Recognition of an SGNH hydrolase-like domain by a helical minibinder

A protein surface that mixes hydrocarbon with charge poses a double problem: a partner must cover the nonpolar groups while leaving the polar ones either paired or in contact with water. The site considered here, on an AlgX/AlgJ SGNH hydrolase-like domain-containing protein from a Verrucomicrobiota bacterium, was of this kind. It comprised a helix bearing aliphatic, aromatic and basic side chains, a short stretch of strand and several loops.

Target sequence: MRRFCAVALLLSMQKISWAVDLSPAQQEFSADLAQKFQALEKSHTHTVAGIDGWLFLPSELRFLSVGEFWGKNAVRVSRATKPEDADPLPAIIDFHEQLKKRGIELLLVPVPPKAAIYPEKIVPQFNTGEDVAPFLHRFYDELRSRGVDVLDLSPIFLQHRDSERGDVFCKTDTHWSGYGCVLAAERIAEKVREKLKVQATQDSYSTEWQQIEITGDLAQLLPSNSAKPGSKKIQVRNVSEKSGSGKIQSDSNSPLLLLGDSYTLVFHDFYAERAGLLDQLTNELGFAPDLIGTRGSGATAVRVSLYRRTLKDPNYLSKKRVVVWCFSAREFSEADLWSKVPVSK

Starting minibinder, 91 residues: GSVKLSADEILEVIEELAEKYDLTEDQEQEMREILANQIVGNGGNDEFEDVFEIAAVLAVVIIKYNDSTPDKANEDLEELLDRVVKRKLGL

Predicted starting complex, target first:
């Protein structure tokens, strides 16, 4: 029966809902990730091995495979506990509007999935250079059409993914590398200086590249009966005051609030002490941000933390001019809730 | 002036939240696992100078499983934390 195949018919039917806007290579990549995720879910696997020692988070593979994750499609694809908490769009718009009423500008900085920057490391046959996160970038357009300023890190990460300074993501950990953190901070600082209307003329800080060793959270999630990779050497950029040697501290009086998940904490709170996003932004801007960071989800909990600060200090928001909200883009479909949260009482 | 809270003191808050909101055993266990993860992230230290992150994540569990609003969940959590702090200070 070489003339008719039920598999070919099924694949054609599955392509109808989104194939209008995707190339064959993009469709194959998405389908491959969906198949990989389903196999991993059945085996209750918490980390995925690619090639060349690269490990991936299953929920990031799912995020890249679910298609449109906002609006009418949110309830169908979201990992949210309740349907009313599924859609990231109204929650982000609500937060933006509340800040805007207080004269505070929002910069949204989703961190692209590792597999979107290194797709050949999870799907070795993928080699076209096409965008494997097209729905993420369509969501950015939707946010921008609603007046939300979004920084897309994918272009700069793709440009520098094979740098002499190393990779932009850690192989065995979910987070960006020390170099990825520096690249992100440079782009964030450009947007922040524009919003604050300030010059980048501070010379109070110095930097030094240092090698450190990490095991990585993805390596720790490998099954207990598998061979675990040893520690990996990575480069981080330490930031120090020229007139001192202390760790840079969050400044609760800063006009800049850095709000987010563990991307705002790595290389400052763990793995290193002076090489995180807080440190890099301080170097770029000449002053320290305020930091509200959560090692869990960056979707709702950090906005609850912000609300709690306003309960304890009624003047807290009057000190702020810019909020940078930085978290893993997978949260758009993988967070267990996208709640509207008041910024103050 | 923050007062350090022990893991046992935060567990007391978790138990009171679970009773107040009629949480299931699994939902209460989710809050206990949040605390355990915070201890790991704190290098195994079970004394906390800052409970803002823990408190926010506990409030999210309440919001996730109940009709409560973020405002109400945070008010209840703040009341319980304040009682624990006052007890610890002898007030």
């Amino acid at each position: 029966m070489r003339r008719f195949c039920a598999v070919a018919l099924l694949l054609s039917m599955q392509k109808i809902s989104w194939a209008v806007d995707l190339s064959p290579a993009q469709q194959e990549f998405s389908a491959d990730l969906a198949q990989k995720f389903q196999a991993l879910e059945k085996s209750h696997t918490h980390t995925v091995a690619g090639i060349d020692g690269w490990l991936f988070l299953p929920s990031e593979l799912r995020f890249l495979s679910v298609g449109e994750f906002w609006g009418k499609n949110a309830v169908r694809v979201s990992r949210a506990t309740k349907p009313e908490d599924a859609d990231p769009l109204p929650a982000i718009i609500d937060f933006h509007e509340q800040l805007k009423k207080r004269g505070i500008e929002l910069l949204l900085v989703p961190v692209p999935p590792k597999a979107a920057i290194y797709p050949e490391k999870i799907v070795p046959q993928f080699n076209t250079g096409e965008d494997v996160a097209p729905f993420l970038h369509r969501f950015y357009d939707e946010l921008r059409s609603r007046g939300v300023d979004v920084l897309d890190l994918s272009p700069i990460f793709l440009q520098h993914r094979d740098s002499e300074r190393g990779d932009v993501f850690c192989k065995t950990d979910t987070h960006w590398s020390g170099y990825g953190c520096v690249l992100a901070a440079e782009r964030i600082a450009e947007k922040v200086r524009e919003k604050l209307k300030v010059q980048a003329t501070q010379d109070s800080y110095s930097t030094e590249w240092q090698q450190i060793e990490i095991t990585g959270d993805l390596a720790q999630l490998l099954p207990s009966n598998s061979a675990k990779p040893g520690s990996k050497k990575i480069q981080v950029r330490n930031v120090s005051e020229k007139s001192g040697s202390g760790k840079i501290q969050s400044d609760s009086n800063s006009p800049l609030l850095l709000l987010g998940d563990s991307y705002t904490l790595v290389f400052h709170d763990f793995y290193a002490e002076r090489a995180g996003l807080l440190d890099q932004l301080t170097n770029e801007l000449g002053f320290a941000p305020d930091l509200i960071g959560t090692r869990g989800s960056g979707a709702t909990a950090v906005r609850v933390s912000l609300y709690r600060r306003t309960l304890k200090d009624p003047n807290y928001l009057s000190k702020k001019r810019v909020v940078v909200w930085c978290f893993s883009a997978r949260e758009f479909s993988e967070a267990d809730l996208w709640s509207k949260v008041p910024v103050s009482k | 002036g923050s007062v350090k809270l022990s893991a046992d003191e935060i567990l007391e808050v978790i138990e009171e939240l679970a009773e107040k909101y009629d949480l299931t055993e699994d939902q209460e266990q989710e809050m206990r696992e949040i605390l355990a993860n915070q201890i790991v992230g704190n290098g195994g230290n079970d004394e906390f100078e800052d409970v803002f992150e823990i408190a926010a994540v506990l409030a999210v569990v309440i919001i996730k499983y109940n009709d409560s609003t973020p405002d109400k969940a945070n008010e209840d959590l703040e009341e319980l934390l304040d009682r624990v702090v006052k007890r610890k200070l002898g007030l």

Every structure and outcome described here was computed, and none was measured. The binder faced the site mainly with its third and fourth helices. Each candidate carried one replacement and was compared with its parent, the best design up to that point.

1. With asparagine in place of Tyr65, the target was predicted to be engaged far worse than by the parent. The tyrosine, at the end of the binder's third helix, had rested against target Thr81, whereas the candidate could not be placed on the target with confidence. A short amide probably could not supply the surface of the phenolic side chain. Tyr65 was kept.

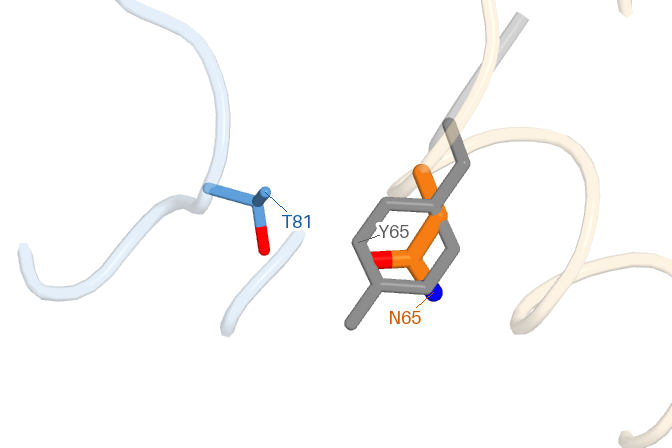
Asparagine in place of Tyr65 near target Thr81, with the old side chain gray, the new one orange and target residues blue. Only one of the repeated predictions is pictured each time, with dashes for its possible hydrogen bonds; the text follows the consensus of the predictions, so the two can differ.

2. Against the parent, tyrosine in place of Asn74 likely tied on predicted binding. In the fourth helix, the asparagine had touched target Tyr307 and Arg308 and hydrogen-bonded to the latter. Tyrosine gave up that bond and lay against target Val304 and Arg308. The hydrogen bond to target Tyr307 passed from binder Asp71 to Glu75, and nearby packing shifted. Gains and losses apparently cancelled, and Asn74 stayed.

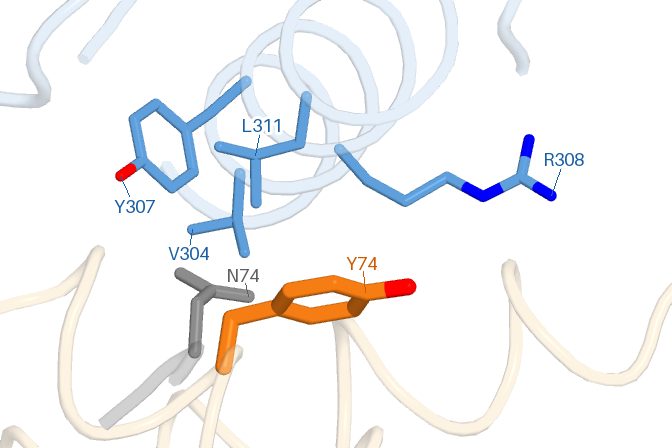
Tyrosine in place of Asn74, with target Val304, Tyr307, Arg308 and Leu311.

3. Introduced into this binder, alanine in place of Glu53 was a large setback for computed binding. The glutamate had reached from the third helix to a target loop, lying along Thr294 and hydrogen-bonding to the backbone of Arg295. No reliable complex emerged with alanine, whose methyl group has neither that reach nor a hydrogen-bond acceptor. The parent was retained.

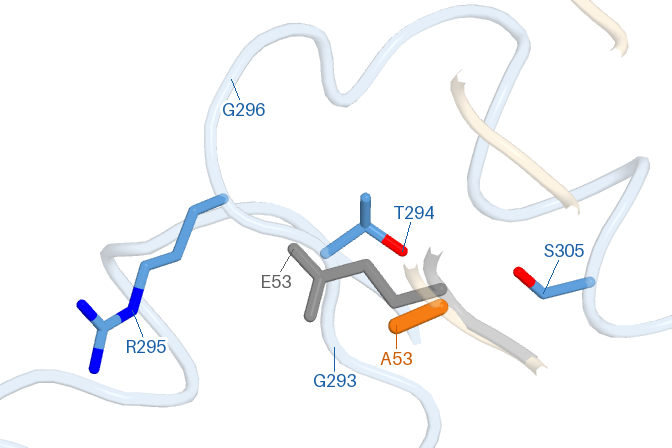
Alanine in place of Glu53, with target Gly293 through Gly296 and Ser305.

4. With alanine in place of Lys64, modelled engagement of the target was far poorer than the parent's. This third-helix lysine had contacted target Thr81 and Asp336 and formed a salt bridge with the aspartate. Truncation removed both the charge and most of the hydrocarbon chain, so either loss might explain why the binding geometry became uncertain. Lys64 remained.

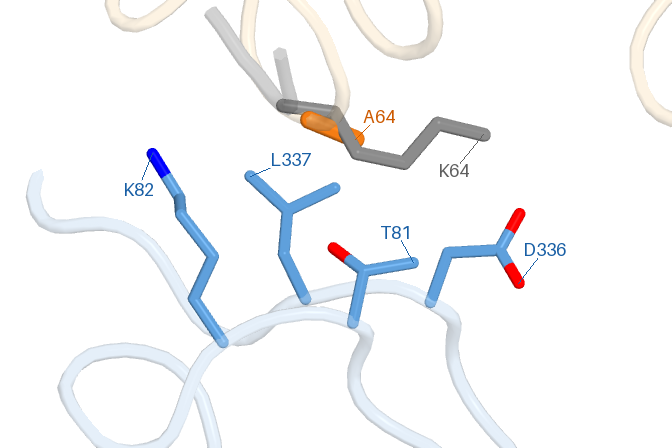
Alanine in place of Lys64, with target Thr81, Lys82, Asp336 and Leu337.

5. Against the parent, glutamine in place of Glu53 likely lost on predicted binding, and by a wide margin. Glutamine has nearly the shape of glutamate and can also accept hydrogen bonds, yet it gave no dependable arrangement on the target. Taken with the alanine result, this suggested that the target loop at Thr294 and Arg295 favored the carboxylate itself, a stronger acceptor than a neutral amide. Glutamate was again kept.

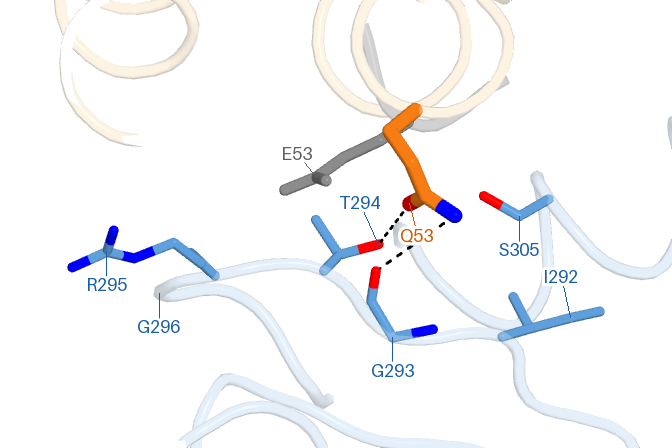
Glutamine in place of Glu53, with target Ile292 through Gly296 and Ser305.

6. Histidine in place of Asn74 was a severe setback for expected binding. The parent's amide had hydrogen-bonded to target Arg308, while the histidine candidate had no well-defined position on the target. Bulk alone was an unlikely cause, since the larger tyrosine had been tolerated even without that bond. The contacts did not explain the difference, and the parent stood.

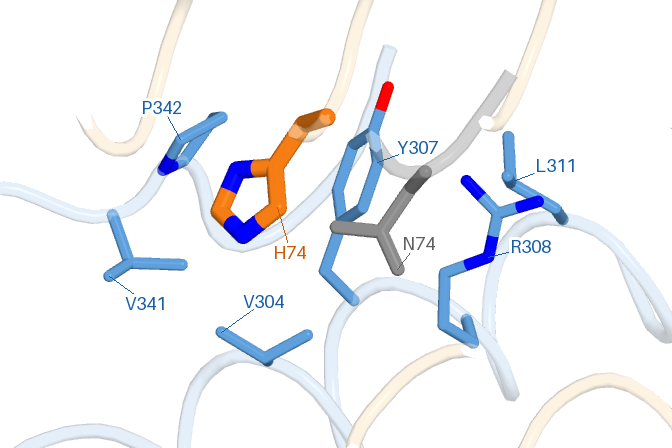
Histidine in place of Asn74, with target Val304, Tyr307, Arg308, Leu311, Val341 and Pro342.

7. With phenylalanine in place of Tyr65, the target was engaged far worse in the prediction than by the parent. The ring that could meet target Thr81 was preserved and only the hydroxyl removed, but the complex could no longer be modelled reliably. Since asparagine had also fared badly, the whole phenol seemed to matter, although no hydrogen bond to the target accounted for this. Tyrosine stayed.

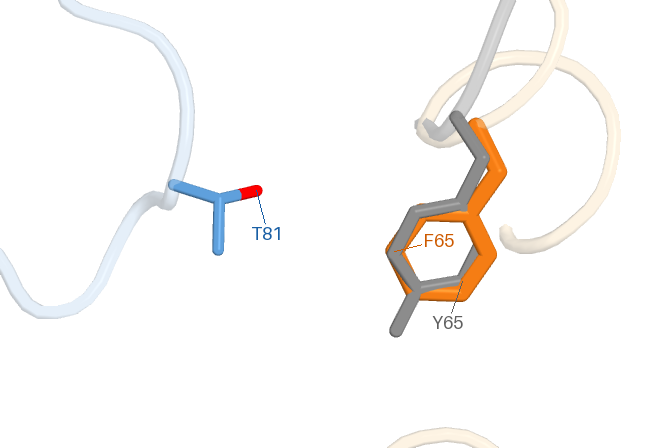
Phenylalanine in place of Tyr65, beside target Thr81.

8. Against the parent, glutamine in place of Val57 likely won on computed binding. The valine, in the third helix, had only grazed target Thr294 and Ala301. Glutamine formed a hydrogen bond with Thr294, and its longer, polar side chain presumably suited this edge of the loop better than a short hydrocarbon. The Gln57 candidate became the parent.

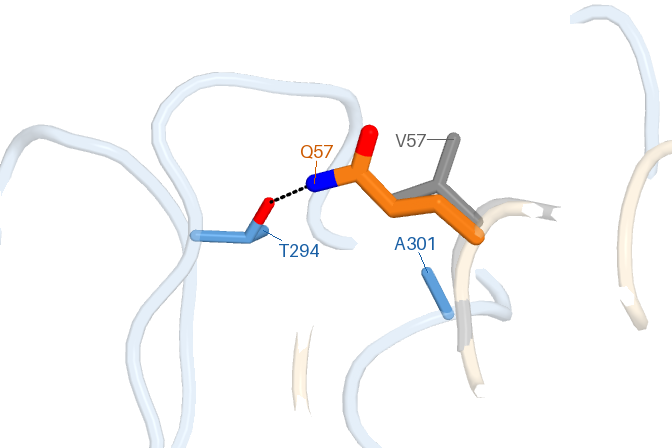
Glutamine in place of Val57, with target Thr294 and Ala301.

9. Introduced into the new parent, leucine in place of Val60 was a major setback for predicted binding. The valine had sat against target Thr300 and Ala301, near the start of the target helix. Leucine is also nonpolar but is longer and branches farther from the backbone, and it yielded no trustworthy complex. The space was probably too closely fitted for that shape, and Val60 was retained.

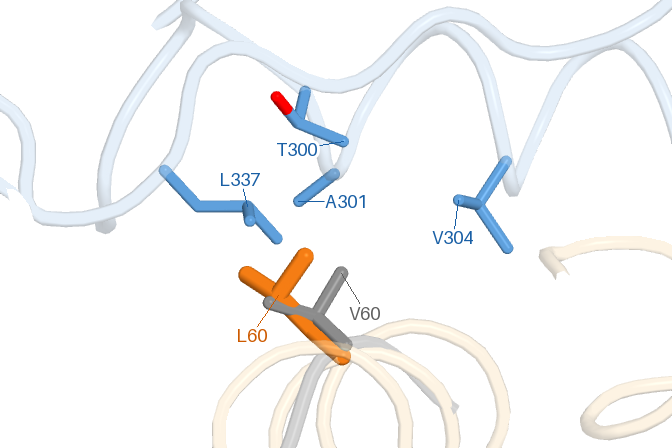
Leucine in place of Val60, with target Thr300, Ala301, Val304 and Leu337.

10. With aspartate in place of Leu77, the target was expected to be engaged far worse than by the parent. The leucine had made only glancing contact with target Arg308. A carboxylate might in principle have paired with that arginine, but no convincing bound arrangement was found. Aspartate is a poor helix former and costly to bury, so it may have disturbed the binder's own fourth helix. Leu77 was kept.

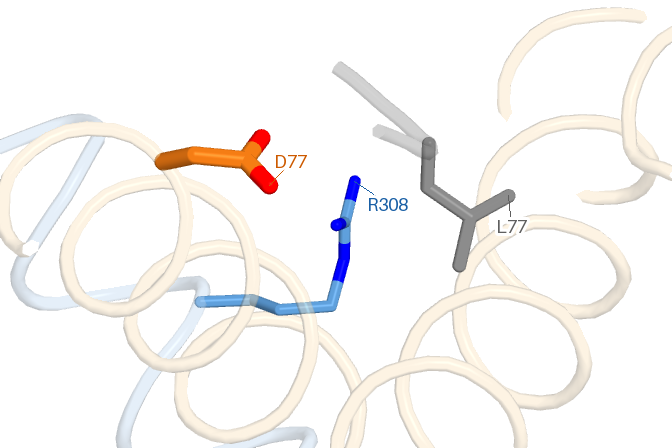
Aspartate in place of Leu77, overlaid on the parent's bound position, with target Arg308.

11. Against the parent, leucine in place of Pro70 likely won by a large margin on modelled binding. The proline, early in the fourth helix, had contacted target loop residues Val341 and Pro342. Leucine lay against Val304 and Tyr307 of the target helix, and binder Val60 gained contact with target Val304 and Leu337. Better nonpolar burial apparently outweighed the loss of a hydrogen bond from binder Glu53 to target Thr294, and of packing by binder Ala55 and Asn74 against target Arg308 and Tyr307, respectively. Leu70 was carried forward with Gln57.

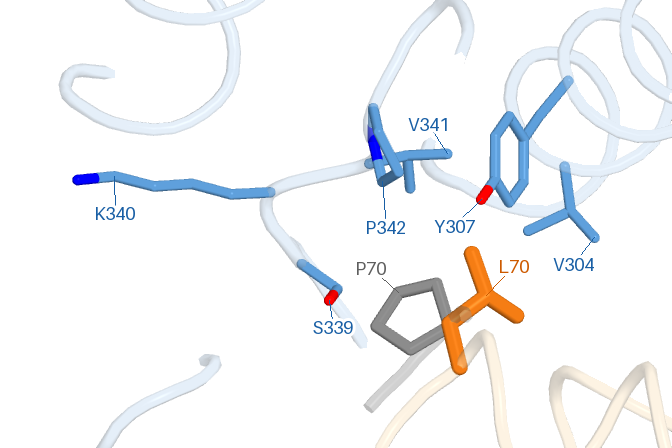
Leucine in place of Pro70, with target Val304, Tyr307 and Ser339 through Pro342.

12. Introduced into this binder, serine in place of Asp71 was neutral for predicted binding. The fourth-helix aspartate had hydrogen-bonded to target Tyr307, which the shorter serine scarcely reached. Binder Phe52 shifted from target Lys312 to Ser305 and Arg309, and binder Val60 lost contact with target Leu337. The hydrogen bond appeared dispensable, but the replacement offered no advantage and was not adopted.

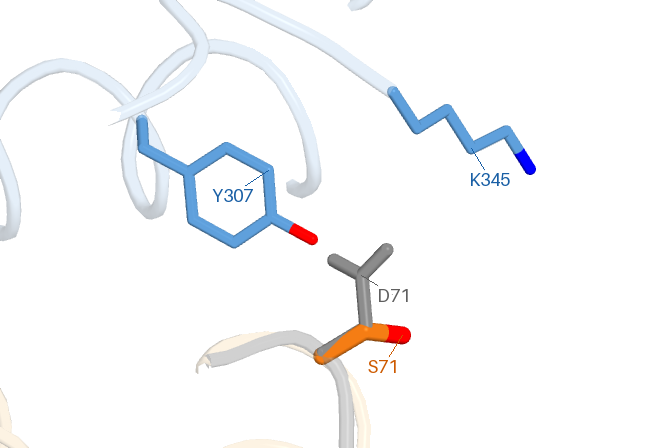
Serine in place of Asp71, with target Tyr307 and Lys345.

13. With glutamate in place of Asp71, the target was predicted to be engaged about as well as by the parent. The longer acid lost the hydrogen bond and merely brushed target Tyr307 and Pro342. Binder Glu53 regained packing and a hydrogen bond with target Thr294, while binder Val60 again parted from target Leu337. Position 71 thus seemed tolerant of changes in both length and charge, and the parent was unchanged.

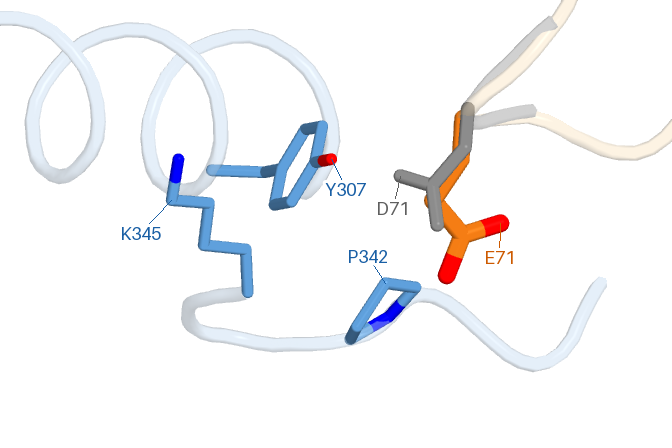
Glutamate in place of Asp71, with target Tyr307, Pro342 and Lys345.

14. Against the parent, leucine in place of Ala59 likely won on expected binding. From the third helix, alanine had hardly reached target Val304, whereas leucine met both Val304 and Arg308. Binder Phe52 exchanged target Lys312 for Ile292, Ser305 and Arg309, and binder Val60 gave up target Val304. The larger side chain probably filled spare room beside the target helix, where the methylene groups of arginine also offer nonpolar surface. Leu59 joined the parent.

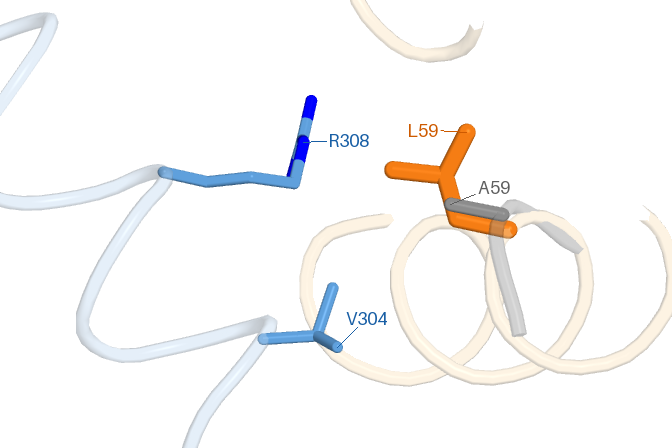
Leucine in place of Ala59, with target Val304 and Arg308.

15. Threonine in place of Asn66 was a neutral change for computed binding. In the loop between the third and fourth helices, the parent's asparagine had made only marginal contact with target Lys82. The candidate formed a backbone hydrogen bond with that lysine but lost a salt bridge between binder Asp71 and target Lys345. The two effects may have offset each other, and Asn66 was retained.

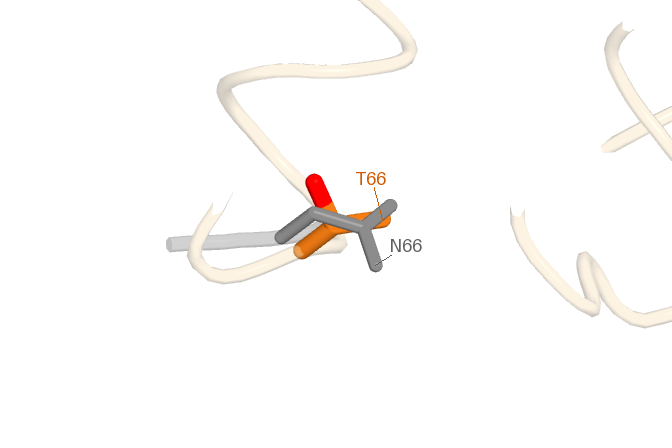
Threonine in place of Asn66, with no target residue near enough to be drawn.

16. With alanine in place of Gly41, modelled engagement of the target about matched the parent's. The glycine, in the second helix, had lain at the fringe of target Arg295. Alanine made fuller contact with that arginine, but the hydrogen bond from binder Gln57 to target Thr294 disappeared. The exchange seemed an even one, and Gly41 stayed.

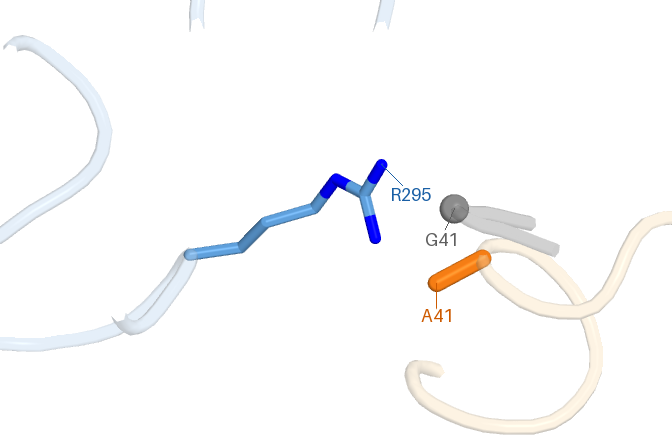
Alanine in place of Gly41, beside target Arg295.

The best design overall was candidate 14, which combined glutamine in place of Val57, leucine in place of Ala59 and leucine in place of Pro70. Its predicted binding was far better than that of the starting design, and its interface was modelled with confidence.

Its sequence: GSVKLSADEILEVIEELAEKYDLTEDQEQEMREILANQIVGNGGNDEFEDVFEIAAQLLVVIIKYNDSTLDKANEDLEELLDRVVKRKLGL

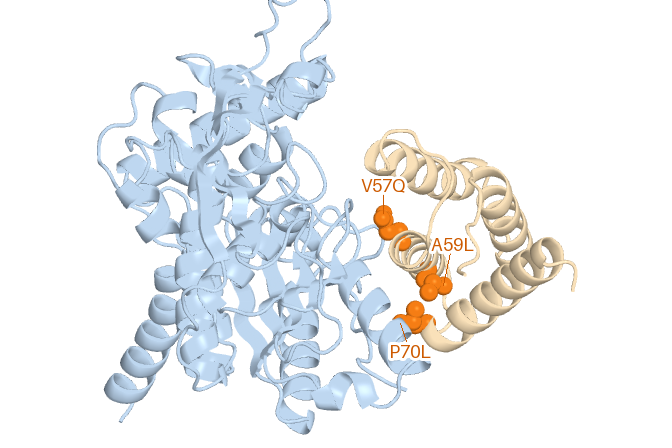
The whole final complex, with the target pale blue, the binder pale orange and the side chains of binder Gln57, Leu59 and Leu70 as orange spheres.

The predictions favored a fitted nonpolar center on this target. Leucines at binder positions 59 and 70 both covered target Val304, extending to Arg308 and Tyr307, respectively, while position 60 preferred the compact valine to leucine against target Thr300, Ala301 and Leu337. Binder Phe52, Ala56 and Ile63 completed this surface, although they were never varied.

Around that center, the favored binder offered specific polar partners: a carboxylate at position 53 for the backbone of target Arg295, glutamine at 57 for target Thr294, lysine at 64 for target Asp336 and tyrosine at 65 against target Thr81. Binder Glu75 and Glu78 paired with basic target residues, but their contribution was untested. Positions 41, 66 and 71 accepted the replacements tried without benefit, and position 74 accommodated asparagine or tyrosine. The predictions argued against neutralizing binder Glu53, truncating Lys64, enlarging Val60, removing either the ring or the hydroxyl of Tyr65, and placing histidine at 74 or aspartate at 77.